# Refining a nanobody against mannose-6-phosphate isomerase

A glutamate lay on one strand of the target, a Bacteroidota mannose-6-phosphate isomerase, offering its carboxylate to a hydrogen-bond donor. The starting nanobody met it with a CDR3 tyrosine. All structures and binding effects described here were computed, not measured.

Target sequence: MSIHNKVIHKHLHEVNEFLAGDHTRLREVLHPANDNVELPYSLAHARLEPGAASLPHRLQKSDELYYFLEGRGALHVEEAVYPVQAGDAVLVPAGALQHLENTGQDQLTFLCIVSPPWSEAEEKVEQHRR

Starting nanobody: QVQLVESGGGLVQAGGSLRLSCGASGTTISNYGMGWYRQASGKQRELVASINIKGIIFYADSVKGRFTISRDNAKNTVYLQMNSLKPEDTAVYYCKAYRVEGYTVDLYWGQGTQVTVSS

A model of the two together, with the target as the first chain:
Amino acid sequence: MSIHNKVIHKHLHEVNEFLAGDHTRLREVLHPANDNVELPYSLAHARLEPGAASLPHRLQKSDELYYFLEGRGALHVEEAVYPVQAGDAVLVPAGALQHLENTGQDQLTFLCIVSPPWSEAEEKVEQHRR
Amino acid sequence: QVQLVESGGGLVQAGGSLRLSCGASGTTISNYGMGWYRQASGKQRELVASINIKGIIFYADSVKGRFTISRDNAKNTVYLQMNSLKPEDTAVYYCKAYRVEGYTVDLYWGQGTQVTVSS
């Protein structure tokens, strides 16, 4: 049961952006820890510069839904590769190895909806950079 | 027609080294992301190492510091240098190539090469 009973209204430009260790630029738009509510999911806005890629990782307990806003990319899920572009949605189930690369010439911008809410403790990064 | 052919597998004692090669024909790999995967008996195929067209490299935690992926576009070949081999590295190793073109993905696999590491 959700216990929130108020409107939470966010303007993207007012949410801090940070560079994650996997080279994505993230804004945690809605997260129970930040917004003092109980929510069954979290919502992040993310972008990757041309030629950048996220680190391969697994979410041990959470599904991750990608919804793409702008640009083009390749979403790797285990051994499969999915082409993605604006308007596409991909649901990655808990436990699957995943990473995203920007294969276009423009910024790749997307939303990540993670349920249960994303936490650093449940994320397992399985690949590391050079 | 694109083909990927792995070579360099074999039997080696623990602590030894092997270099796998993946030769491509029917295309040039300079426009492809490349990867090495492995499948141990009774297990799912897993990523070992990858290198995208921009040169970003990833390694599985289990092989980091021991394996090195590289590509030689002039020879149309991708390599996996495997050092300090362990019995747990025993598997069939597969080469993968992918390229995203618009809304489609070209994806190719080799037939695999067996690596067996004895204790």

Residues are numbered sequentially along each chain, without an antibody numbering scheme. Each variant was made from, and compared with, the best design so far, called the template.

## I56S

I56S in CDR2 made the nanobody less likely to bind, by the model. The isoleucine had rested against target A52, whereas serine only grazed target G51 and A53. Losing that nonpolar contact may have mattered in this template, which was retained.

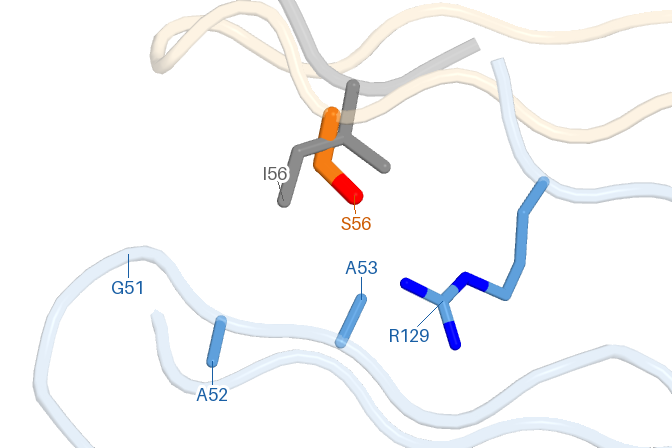
I56S beside target G51, A52 and A53, with the old side chain gray, the new one orange and target residues blue. Dashes in these pictures mark polar contacts in a single prediction; the description keeps to bonds found in a majority of the models.

## Y59R, V100K and Y103D

With Y59R in CDR2 and V100K and Y103D in CDR3, predicted binding became far less likely. Y59 had made a backbone hydrogen bond to target Q127, V100 had touched target A74 and P83, and Y103 had lain against target Q85. The variant could not be placed reliably, so the cost of each new charge was unknown. None was kept.

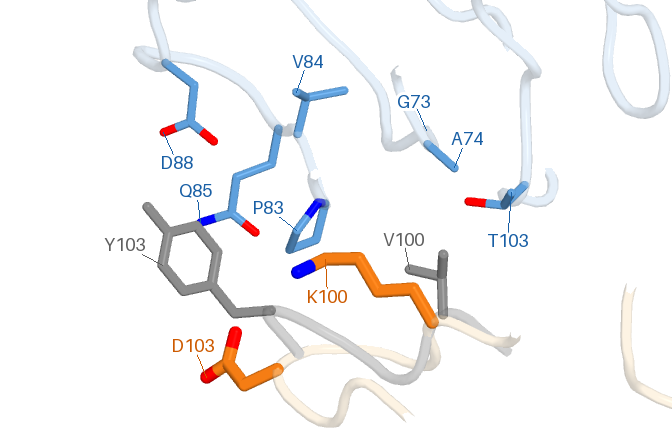
V100K and Y103D laid onto the earlier design's pose, near target A74, P83 and Q85.

## I57K

I57K in CDR2 left the computed likelihood of binding about the same. Isoleucine had only brushed the target's tail, H128 to R130, and lysine merely brushed H128. The new charge found no partner, and the template stood.

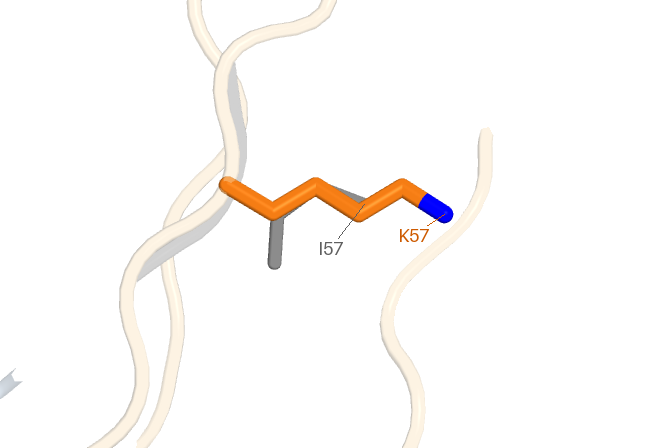
I57K, with no target residue close enough to be drawn.

## I57F

The model rated I57F about as likely to bind as the template. The ring reached target R130, while binder D61 lost its hydrogen bond to target H128. The change was not adopted.

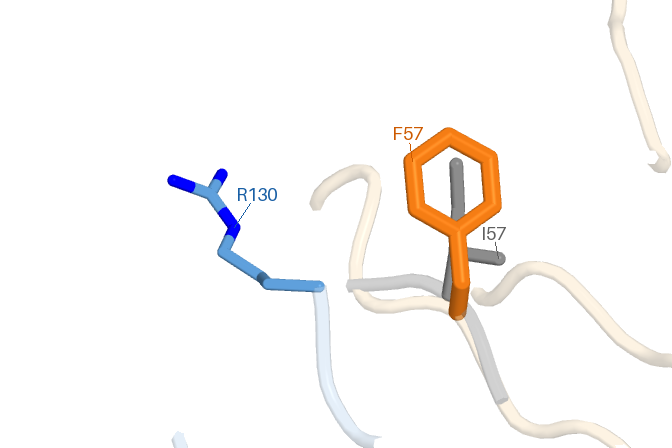
I57F beside target R130.

## Y98L

Y98L in CDR3 was far less likely to bind, by the model. The tyrosine had lain against target H76, V81 and E101 and hydrogen-bonded to E101, the strand glutamate. With leucine, no dependable arrangement emerged. Leucine has neither a flat ring nor a hydroxyl, and either loss could have been responsible. Y98 stayed.

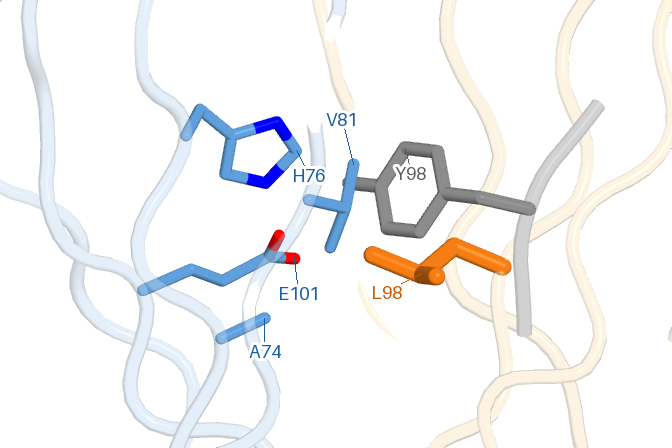
Y98L with target A74, H76, V81 and E101.

## I57Y

I57Y made no appreciable difference to predicted binding and was set aside. Like phenylalanine, tyrosine leaned on target R130. With three substitutions tolerated, position 57 appeared to lie at the margin of the interface.

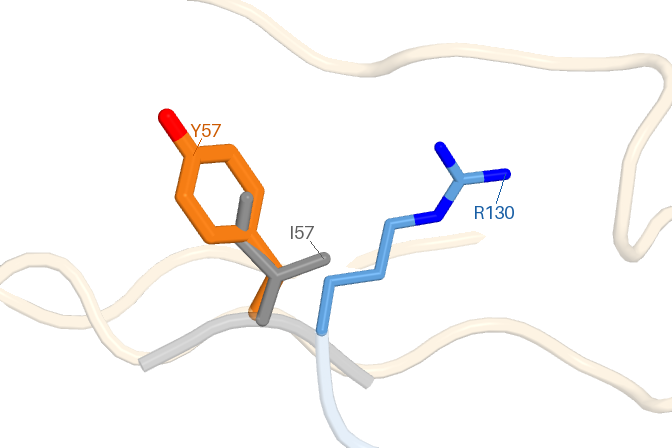
I57Y beside target R130.

## N52Y

N52Y in CDR2 produced a variant more likely to bind, by the model. Asparagine had scarcely reached target G51 and E101. Tyrosine settled against target A53, H76, H99 and E101 and hydrogen-bonded to H99, while binder I53 gained a backbone hydrogen bond to target E101. The ring probably filled vacant space, with its hydroxyl suiting the polar surroundings. This became the template.

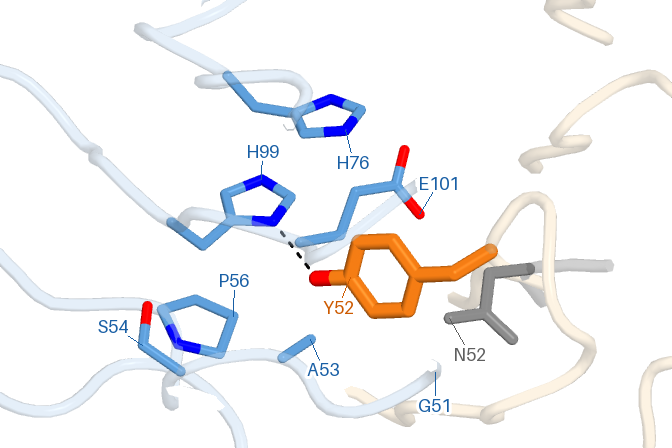
N52Y among target A53, H76, H99 and E101.

## F58W

Predicted binding became more likely with F58W in CDR2. Phenylalanine had contacted target A53, L55, P56 and R129; tryptophan kept P56 and reached E126. Binder D61 gained contact with target Q127, but binder R45 lost its salt bridge to target E79. These mixed changes did not clearly explain the gain. W58 was carried forward.

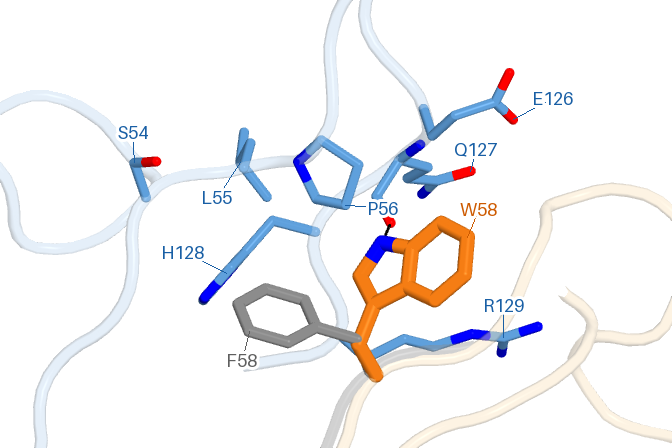
F58W near target L55, P56, E126 and R129.

## I56S, I57K and D106E

Together, I56S, I57K and D106E left the nanobody about as likely to bind in the model. S56 gave up the contact with target A52 and only skimmed target G51, while neither K57 nor E106 in CDR3 held a lasting contact. Serine's earlier cost was not evident in this combination. The template remained.

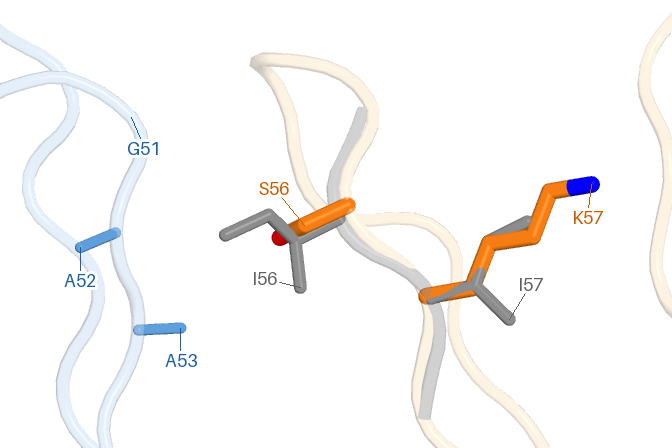
I56S and I57K, with target G51, A52 and A53.

## Y103F

Y103F had little effect on the computed chance of binding. Tyrosine had both touched and hydrogen-bonded to target Q85; phenylalanine kept only the touch. Binder R45 regained its salt bridge to target E79. The hydroxyl seemed dispensable, though Y103 was retained.

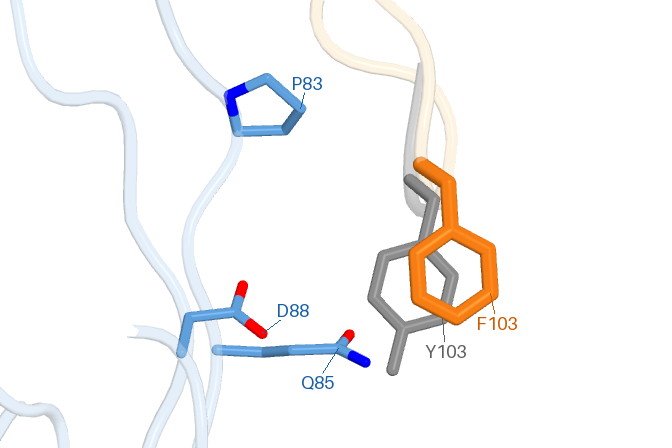
Y103F near target P83, Q85 and D88.

## I56S, W58F and T104D

The variant combining I56S, W58F and T104D was more likely to bind, by the model. S56 traded contact with target A52 for a hydrogen bond to the backbone of target G51. The restored F58 kept target P56 but not E126. In CDR3, T104 had grazed target P83, and D104 had no stable partner.

The nanobody also shifted: its framework Q44 and R45 engaged target R58, and R45 formed a salt bridge with target E79. That repositioning may explain why serine was now acceptable and tryptophan unnecessary, but no single change could be credited. All three entered the template.

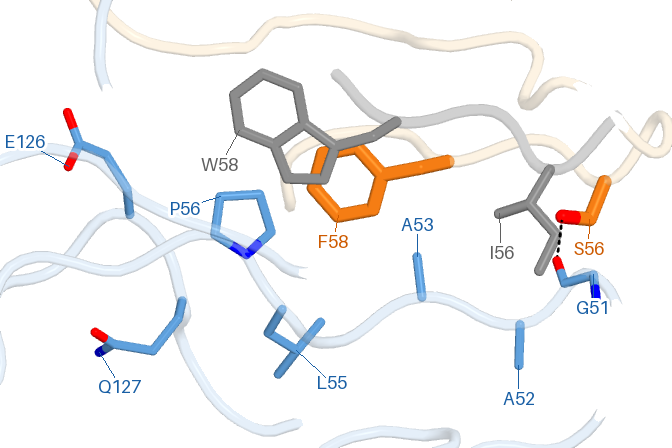
W58F and I56S near target G51, A52, P56 and E126.

## L107D

L107D in CDR3 lowered the predicted likelihood of binding. Leucine had covered target A80 and V81, whereas aspartate hardly touched even target E79, and the framework contacts with target R58 disappeared. A carboxylate was probably a poor match for a nonpolar patch beside a glutamate. L107 was kept.

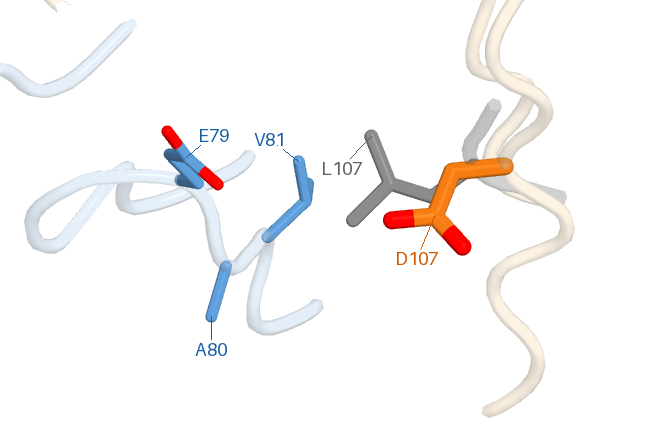
L107D beside target E79, A80 and V81.

## Y103N, V105R and L107Q

By the model, Y103N, V105R and L107Q together made binding far less likely. N103 lost the tyrosine's hydrogen bonds to target Q85 and D88. R105 and Q107, replacing nonpolar contacts along target A80, V81 and P83, kept some contact and hydrogen-bonded to the target backbone, both at V81 and Q107 also at E79. The framework again lost target R58. The new bonds apparently did not repay these losses, and the set was discarded.

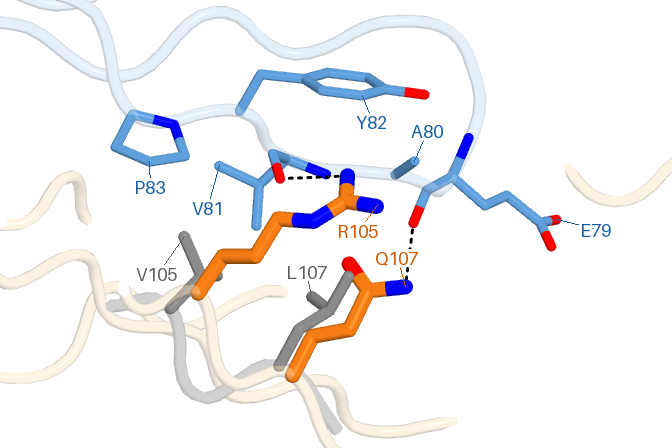
V105R and L107Q along target E79 to P83.

## Y52V

Y52V left the nanobody less likely to bind, according to the model. Valine kept contact with target E101 but lost A53, H99 and the hydrogen bond to H99, and the nanobody shifted. Like the original asparagine, it was probably too short to span this site. Y52 remained.

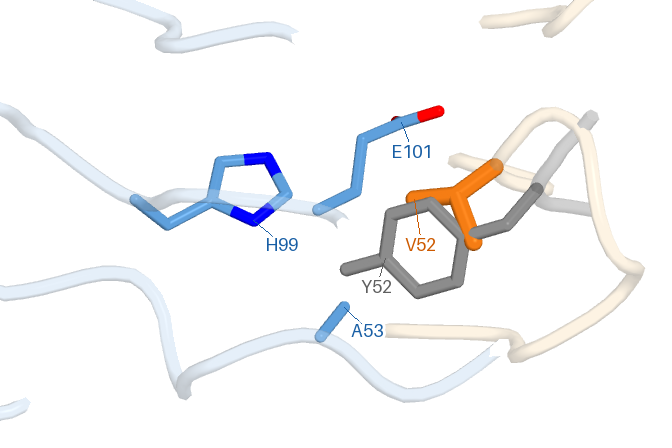
Y52V with target A53, H99 and E101.

## E101D

Changing the binder's own CDR3 glutamate, E101D, left predicted binding essentially unchanged. Neither side chain held a persistent target contact, so shortening it had little to disturb. The template stood.

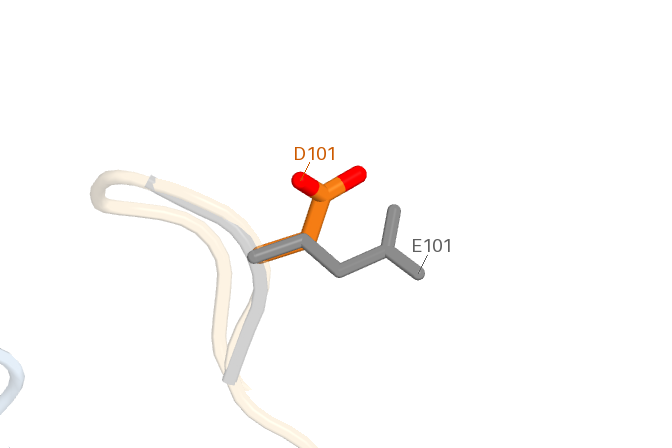
Binder E101D, with no target residue near enough to be drawn.

## Y103R

Y103R proved about as likely to bind as the template, by the model. Arginine stayed against target Q85 and replaced the tyrosine's hydrogen bonds with a salt bridge to target D88. This looked like an even trade, and it was not adopted.

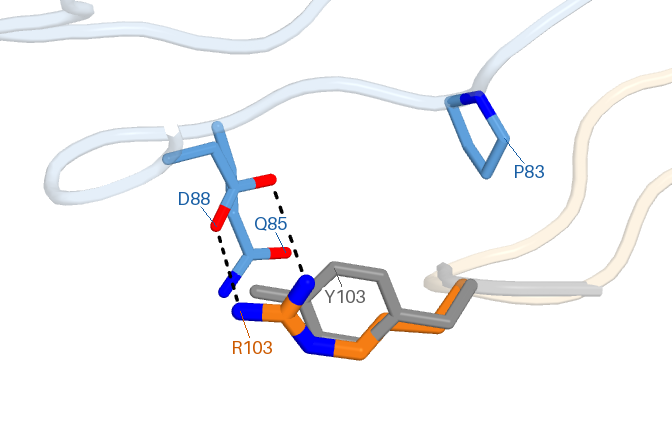
Y103R near target P83, Q85 and D88.

## K54Y, V100Y and L107V

Computed binding was far less likely with K54Y, V100Y and L107V. In CDR2, Y54 kept the lysine's contacts with target G51, T103 and G104 but lost P50. Y100 left target P83 and hydrogen-bonded to target T103 and the backbone of G73. V107 held target V81 but not A80, and binder Y103 let go of target Q85. Looser CDR3 packing may have contributed, but the changes could not be separated. None was kept.

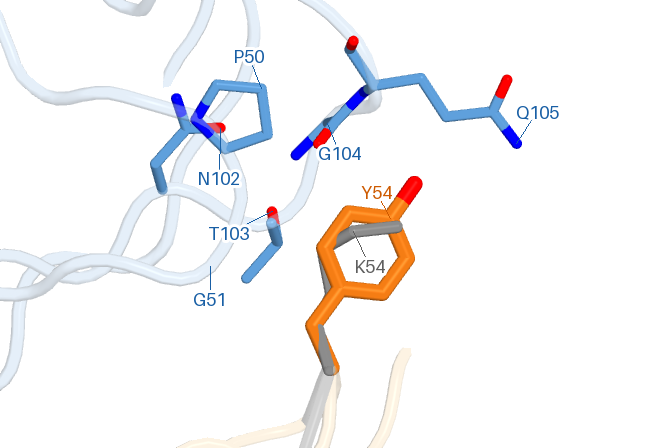
K54Y beside target P50, G51, T103 and G104.

## The final design

The best design came from the I56S, W58F and T104D variant, and differed from the start by N52Y, I56S and T104D. It was far more likely to bind than the start, by the model, and its interface was predicted with confidence.

Final nanobody: QVQLVESGGGLVQAGGSLRLSCGASGTTISNYGMGWYRQASGKQRELVASIYIKGSIFYADSVKGRFTISRDNAKNTVYLQMNSLKPEDTAVYYCKAYRVEGYDVDLYWGQGTQVTVSS

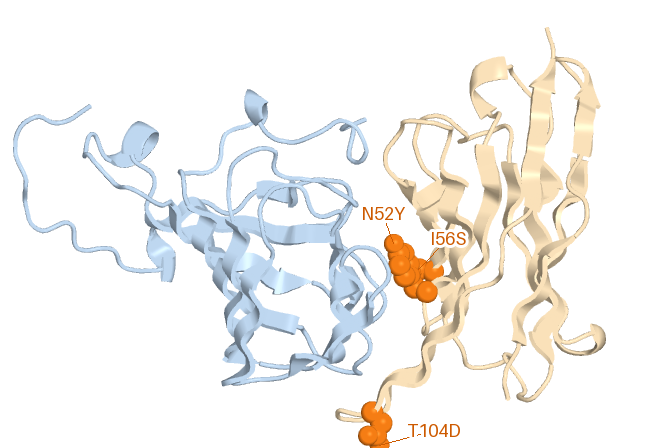
The final complex, with the target pale blue, the binder pale orange and side chains that differ from the start as orange spheres.

## What the predictions favor

The predictions favor tyrosines on either side of target E101: binder Y98 against target H76 and V81, and binder Y52 reaching target A53 and H99. Each supplies a ring and a hydrogen bond, and smaller side chains fared worse at both positions.

Along target A80, V81 and P83, they favor nonpolar cover from binder V100, V105 and L107, although only position 107 was changed alone. Binder R45 and W109 meet target E79, and binder 58 presents an aromatic ring to target P56. Serine at binder 56 appears to depend on context. Binder positions 57 and 101 tolerated the changes tried, and 103 accepted tyrosine, phenylalanine or arginine.

The changes to avoid are shrinking either central tyrosine, putting an acid at binder 107, and trading CDR3's nonpolar packing for polar contacts, since new hydrogen bonds there did not ensure better predicted binding.